Client: My target, a PAS domain S-box-containing protein from Rhodothermus, presents arginines and histidines intermingled with hydrophobic side chains and exposed backbone. How should an 88-residue minibinder meet a surface that is both charged and greasy?

The target sequence is: MRPLSALCSEPVSLVVDREGVIRSVSPGHMGWLRAGRHRLLGHPWWELIHPNDRQQVVQRVRSMQRGQEKPEGWRVRVRSGSGTWRWIQMTAKRQPGGFIRLSLNQMNVAG

The starting binder is: MKIEDLKPIIAYYEEEPEPVVIFSYTERKGDKETEFRFFFESPNNVNVYVYRYNGNGIPEKEEKLPYTPEIKELIKELRERFKKIISQ

The predicted pose of the binder on its target:
């Protein structure tokens, strides 16, 4: 049986289309993110991102879609289903058809 | 709100082969936006959500709407569109 802390730290993966709309979500969405599938699917992914972080992270993902930036990962704040902002590490990986897979991982507290 | 103003979004849960379809409509009043979403997981499994946004781009509230007569009528019409989409 997995410890409860491991369940809370499960990564969340989103597949977004060319317009940034979330078209697919991994099973871990109810862990630390506490966001039901109905809240995630069909919304632009940047709605999860803190307003002060949005412009930079959206531009970085778009640059990666154009082949201009390495997918090293970014520290951003995301809003959980409980309304709290959490620092996470986001990575992005190009997918067929111009889609992007965004991986959202809870950061280690040492960071 | 007119039925043709609701645009479909086809999406998936990664672990499930069947698509879901979201029909959404946004009303704007001043700097506030209200988004209505009809979230179809199957012909007879639909939930209606409302999201309210203030002028700073931060969503304030999510509500699940009850099935009022008006909502039920919209669901009936959207169900036919849903069936047509998933049968393609």
């Amino acid at each position: 049986m997995r410890p409860l802390s491991a369940l809370c730290s499960e990564p969340v993966s989103l597949v977004v289309d060319r317009e940034g709309v979330i078209r697919s979500v991994s099973p871990g969405h109810m862990g630390w993110l506490r966001a039901g599938r109905h809240r995630l699917l069909g919304h632009p992914w940047w709605e999860l991102i803190h307003p002060n972080d949005r412009q930079q992270v959206v531009q970085r993902v778009r640059s990666m879609q154009r082949g201009q930036e390495k997918p090293e990962g970014w520290r951003v704040r995301v809003r959980s289903g409980s309304g709290t902002w959490r620092w996470i590490q986001m990575t992005a990986k190009r997918q067929p058809g111009g889609f992007i897979r965004l991986s959202l991982n809870q950061m280690n507290v040492a960071g | 709100m007119k039925i043709e103003d609701l645009k479909p979004i086809i999406a998936y849960y990664e672990e499930e082969p069947e698509p879901v379809v979201i029909f959404s409509y946004t009303e704007r009043k001043g700097d506030k936006e209200t988004e209505f979403r009809f979230f179809f997981e199957s012909p007879n499994n639909v939930n209606v959500y409302v999201y309210r946004y203030n002028g700073n781009g931060i969503p304030e509230k999510e509500e699940k709407l009850p099935y009022t007569p008006e909502i039920k009528e919209l669901i009936k019409e959207l169900r036919e569109r849903f069936k047509k989409i998933i049968s393609q």

Consultant: We can compare each mutant with the parent sequence, meaning the best design so far. All structures and binding outcomes here are computed predictions, not measurements.

Client: Binder loop residue E16 forms a salt bridge with target R37. Does E16L tend to improve or spoil binding?

Consultant: It is predicted to improve it, so E16L enters the parent sequence. The leucine finds no lasting contact, but binder Y12 gains a backbone hydrogen bond with target V25. The loop may settle in a way that helps the strands pair, though the leucine's own contacts do not explain the gain.

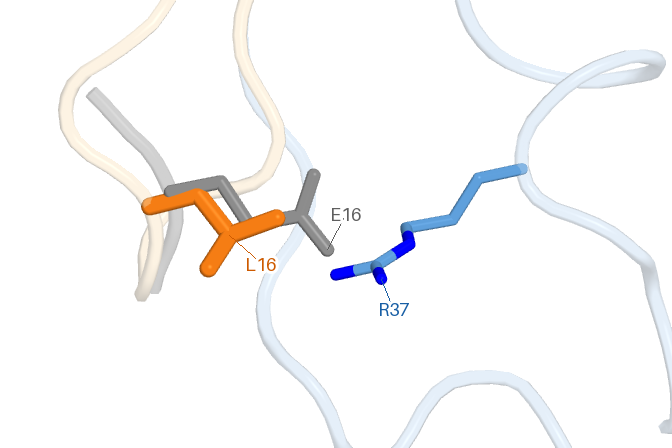
E16L beside target R37, with the old side chain gray, the new one orange and target residues blue. In every panel, a dashed line is a polar contact in that particular model; the description keeps to bonds found in a majority of the models.

Client: Binder Y12, in the first strand, pairs with the backbone of target R23 and V25. In the following loop, E14 pairs with target V25, touches S26 and forms a salt bridge with R101, while binder E15 meets target P27 and R37. Would Y12M/E14R/E15Q bind more strongly?

Consultant: No, predicted binding weakens sharply, and the mutant has no reliable placement. Removing two acids and adding an arginine may suit this basic surface poorly, but no single mutation can be blamed.

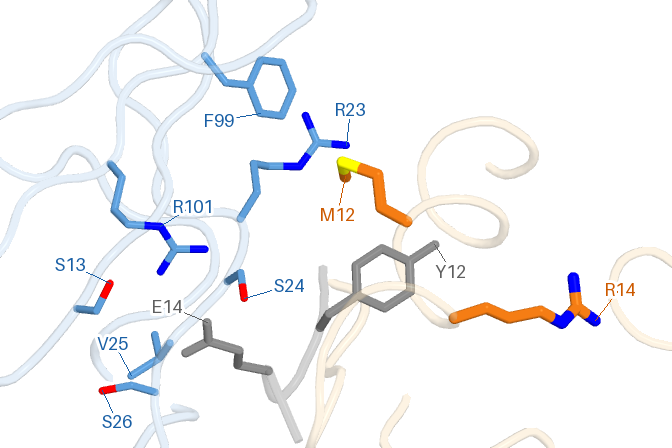
Y12M/E14R laid onto the parent's pose, near target R23, V25 and R101.

Client: Besides E14 at target V25, the binder has Y49, in its fourth strand, against target H38, and loop residue I58 against target P51 and R79. Would you expect E14N/Y49H/I58M to help engagement?

Consultant: No, it is expected to hinder engagement greatly, leaving no trustworthy bound arrangement. Three separate patches change together, so the cause is unresolved.

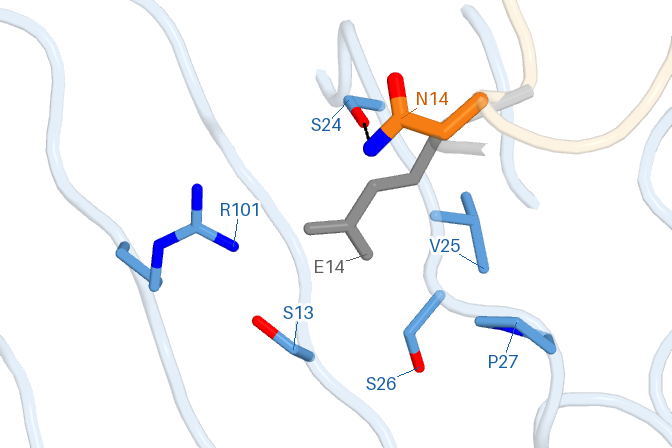
E14N near target V25, S26 and R101.

Client: First-strand binder residue I9 rests on target R23 and G42, while binder Y12 and E14 supply backbone pairing. Does I9L/Y12N/E14D improve or spoil binding?

Consultant: It is predicted to spoil it badly, with no dependable docking. Asparagine and aspartate are both poor strand formers, so together they may loosen the paired segment.

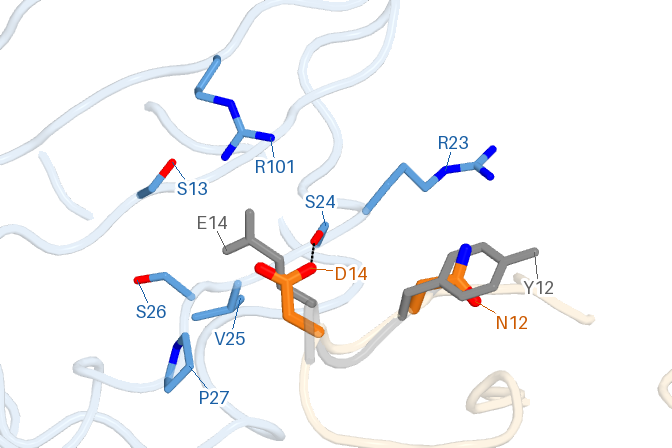
Y12N/E14D near target R23, S24, V25 and R101.

Client: Binder Y13, at the end of the first strand, lies against target R37 and L41. If the binder carried Y13D, would binding get stronger?

Consultant: Yes, modelled binding strengthens, and Y13D is carried forward. The aspartate forms a salt bridge with target R37, hydrogen-bonds to H29 and touches V25. Binder L16 now reaches target R37, and binder E14 settles against target V25 and P27 while losing its bridge to R101. A short acid probably fits well between the arginine and histidine.

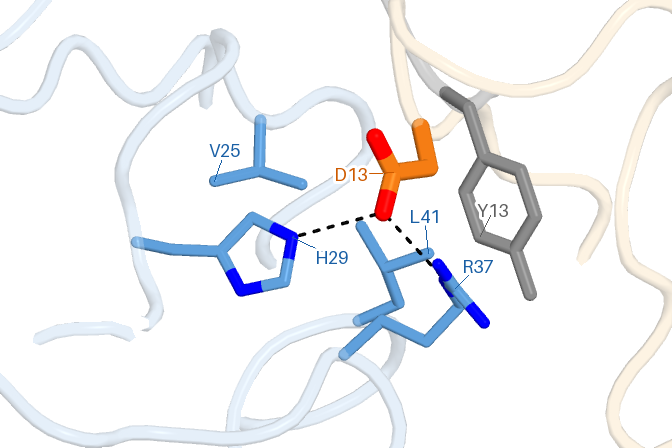
Y13D among target V25, H29, R37 and L41.

Client: Binder Y12 now also touches target S24, binder E14 spans target V25 to P27, and binder E15 touches that proline. Should Y12F/E14D/E15A help engagement?

Consultant: No, it is expected to hinder it. The backbone hydrogen bonds survive, but packing against target S24, and that of binder position 14 against target V25 and S26, disappears. The alanine only grazes target P27. Thinner packing overall may be responsible.

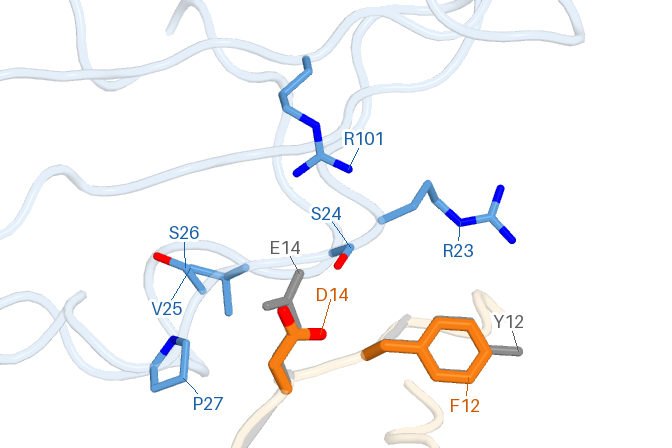
Y12F/E14D along target R23 to P27.

Client: Does E15A alone, shortening that loop contact with target P27, improve or spoil binding?

Consultant: It seems to do neither in the prediction, so the parent sequence stays. Alanine still meets target P27, and binder E14 gains a hydrogen bond to target S24. The preceding loss therefore probably involves Y12F, E14D or the combination.

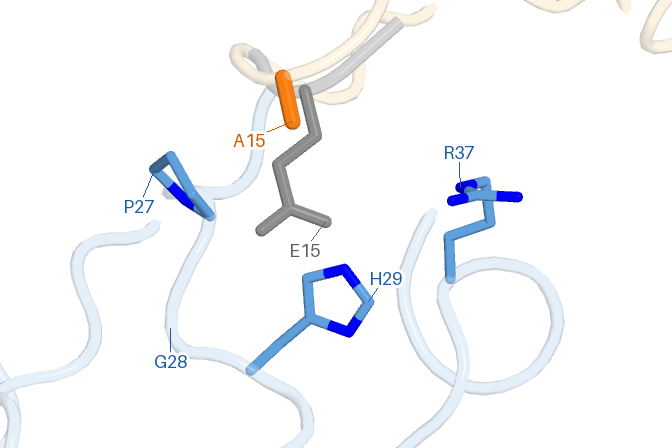
E15A near target P27, G28, H29 and R37.

Client: Binder V20, in the second strand, sits against target L41. Would V20E make binding stronger?

Consultant: No, computed binding is far weaker, and no convincing complex emerges. Pressing a carboxylate against leucine likely strips away its water without offering a polar partner.

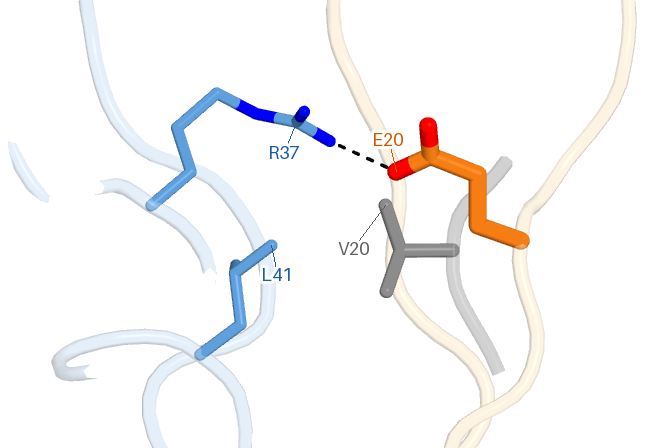
V20E near target R37 and L41.

Client: Binder Y51, in the fourth strand, leans on target H43. Would you expect Y51F to help?

Consultant: No, predicted engagement seems unaffected, and tyrosine stays. Phenylalanine keeps the contact with target H43 and also reaches R39, suggesting that the ring suffices without its hydroxyl.

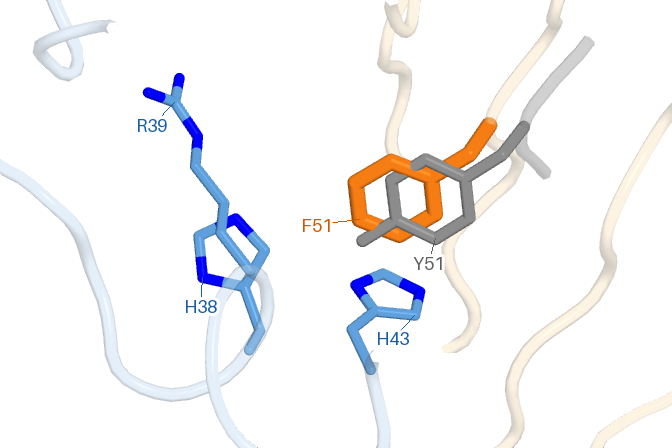
Y51F near target H38, R39 and H43.

Client: The binder's own R37, in the third strand, hydrogen-bonds to the backbone of target G42 and touches H43. Binder I9 meets target R23 and G42, and binder Y49 meets target H38. Does I9L/R37H/Y49W improve or spoil binding?

Consultant: It improves predicted binding, and all three join the parent sequence. The leucine touches target R23, the histidine lies against target G42 and H43 without the old hydrogen bond, and the tryptophan covers target H38. Binder E15 gains a hydrogen bond to the backbone of target G28, although binder E35 now sits near the like charge of target E47. Less positive charge and a broader ring could both help, but their contributions cannot be separated.

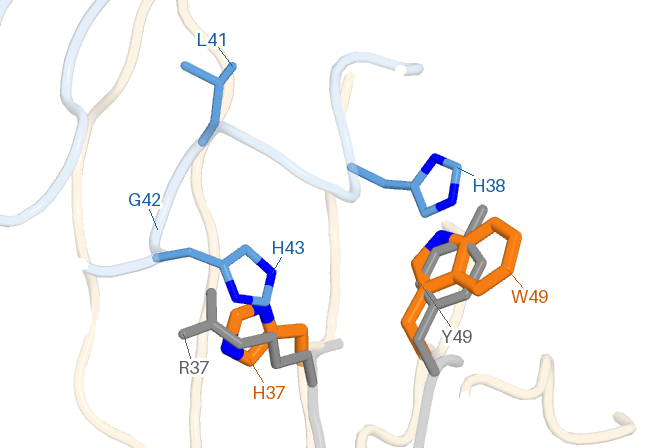
Binder R37H/Y49W near target H38, L41, G42 and H43.

Client: Binder loop residue N56 hydrogen-bonds through its backbone to target R54. Would N56Q strengthen binding?

Consultant: No, modelled binding stays about the same, and the mutation is not kept. Glutamine has no persistent target contact, so that hydrogen bond appears dispensable.

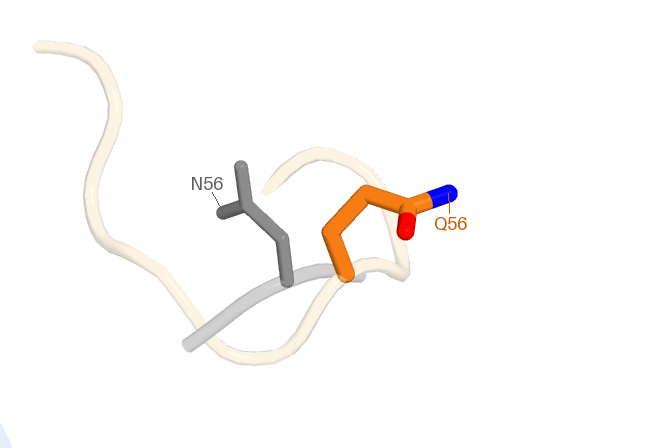
N56Q, with no target residue close enough to be drawn.

Client: Binder E14 lies along target V25 to P27, second-strand I22 touches target L41, and third-strand E35 is near target E47. Should E14Y/I22V/E35M help engagement?

Consultant: No, computed engagement is essentially unchanged, so the parent sequence stands. Tyrosine keeps the backbone bond to target V25 and touches S24 and P27. Methionine removes the like-charge pairing and meets target H43, while valine scarcely reaches target L41. Gains and losses may cancel, or each may be small.

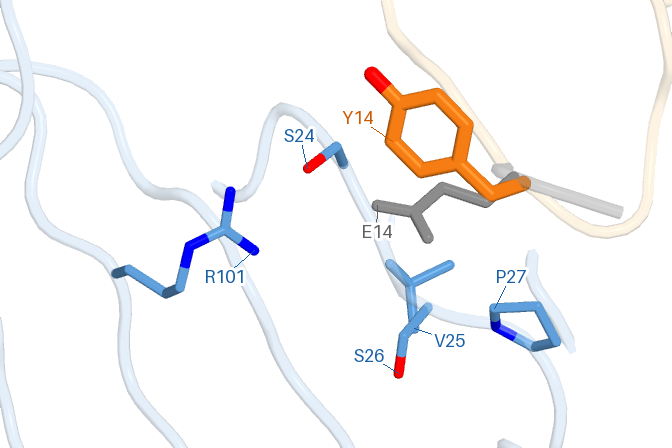
E14Y near target S24, V25, S26 and P27.

Client: Binder loop residue G57 also offers its backbone to target R54. Does G57K improve or spoil binding?

Consultant: Neither, by the prediction, and glycine stays. Lysine loses that bond and merely brushes target E47, again suggesting that this loop's bonds to R54 count for little individually.

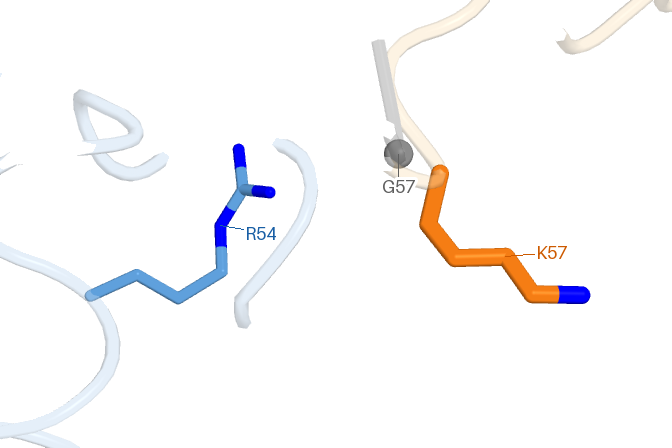
G57K near target R54.

Client: Binder D13 touches target V25, hydrogen-bonds to H29 and bridges to R37. With D13S, would binding get stronger?

Consultant: No, it is predicted to weaken drastically, with no reliable binding position. Serine is polar, but probably lacks both the charge and the bulk to hold target R37.

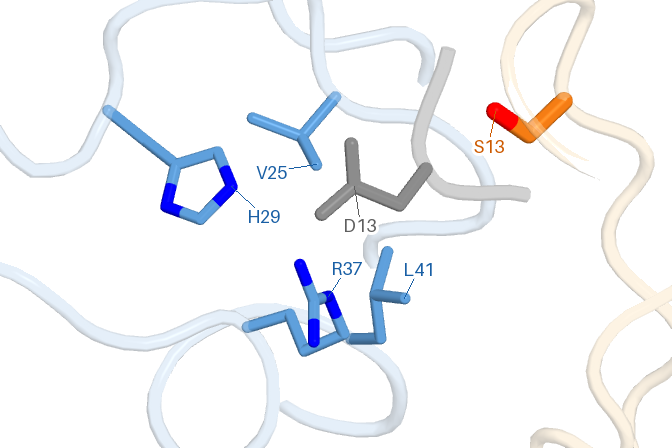
D13S laid onto the parent's pose, near target V25, H29, R37 and L41.

Client: Would you expect D13Y, returning tyrosine to that spot by target H29 and R37, to help?

Consultant: No, predicted engagement seems unaffected, and aspartate stays. Tyrosine rests on target R37 and L41, and binder E14 regains its bridge to target R101, while binder E15 loses its bond to target G28. Aromatic packing may substitute for charge here. Aspartate's earlier advantage apparently depends on the surrounding sequence, though the contacts do not say why.

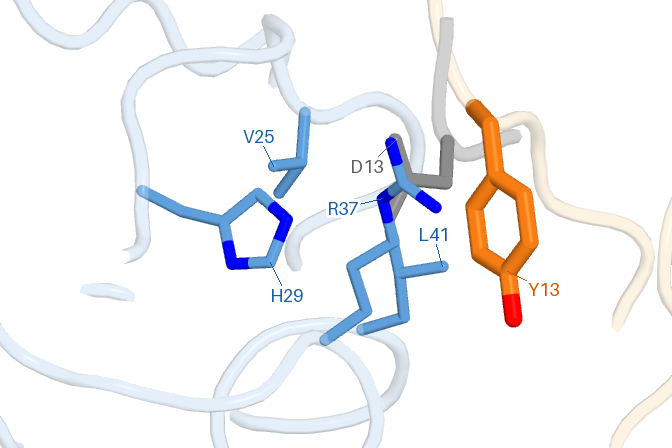
D13Y near target V25, H29, R37 and L41.

Client: Binder loop residue E14 pairs with the backbone of target V25 and lies against V25, S26 and P27. Does E14G tend to improve or spoil binding?

Consultant: It seems to do neither in the prediction, and glutamate stays. Glycine gives up the packing but keeps the backbone bond to target V25, while binder D13 and E15 both settle against target H29. Together with the tolerated tyrosine, this suggests that position 14 contributes mainly through its backbone, and that the earlier losses involving it may owe much to the accompanying mutations.

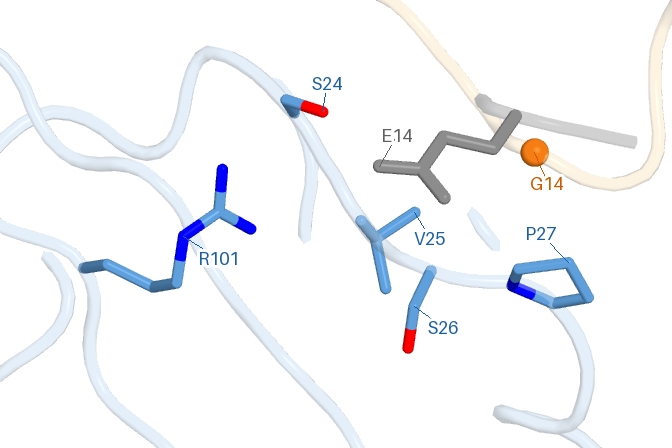
E14G near target S24, V25, S26 and P27.

Client: Binder D13 and E15 both bridge to target R37, with E15 also meeting target P27 and G28, and binder G57 bonds to target R54. If the binder carried D13Y/E15F/G57E, would binding get stronger?

Consultant: No, predicted binding weakens severely. Tyrosine contacts target V25, R37 and L41, phenylalanine contacts target S26 and P27, and glutamate only skims target W46, E47 and R54. Both salt bridges vanish, as does binder L16's contact with target R37. Since D13Y is tolerated alone, as is E15A in an earlier parent sequence, losing both acids may be the trouble, although neither E15F nor G57E is isolated.

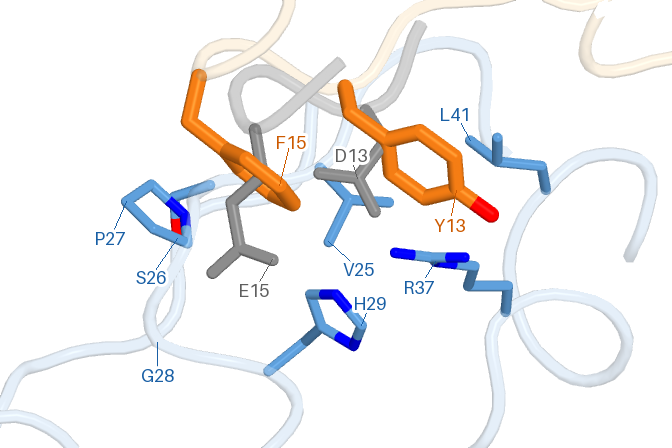
D13Y/E15F near target V25, S26, P27, R37 and L41.

Client: Which design comes out best overall?

Consultant: The one carrying I9L/Y13D/E16L/R37H/Y49W. It is predicted to bind far better than the starting binder, and its interface is modelled with confidence.

Its sequence is: MKIEDLKPLIAYDEELPEPVVIFSYTERKGDKETEFHFFFESPNNVNVWVYRYNGNGIPEKEEKLPYTPEIKELIKELRERFKKIISQ

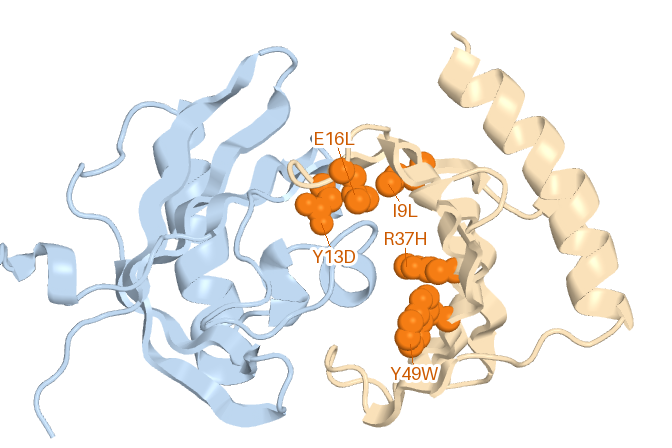
The whole final complex, with the target pale blue, the binder pale orange and the side chains that differ from the start as orange spheres.

Client: What, then, does this target want from a binder?

Consultant: The predictions favor a strand that pairs with the target's exposed backbone, with binder positions 10, 12 and 14 hydrogen-bonding to target R23 and V25. Position 14 tolerates very different side chains. Tyrosine is the safer choice at 12, since every mutant replacing it fares worse, though none changes it alone.

Around target R37, they favor acids: binder D13, E15 and E41 all form salt bridges with it, with binder L16 alongside. Tyrosine can stand in at 13. Target L41 calls for nonpolar neighbors, supplied by binder A11, V20, I22 and F39. Rings appear to suit the target's H38 and H43, with binder W49 on the first and binder H37 and Y51 on the second, and phenylalanine serves about as well at 51. Binder loop positions 56 and 57 seem more forgiving.

The predictions argue against an acid at binder position 20 and a small, uncharged side chain such as serine at 13. More tentatively, because the evidence comes from combined mutations, they also discourage placing poor strand formers at both 12 and 14, or removing two acids at once from positions 13 to 15.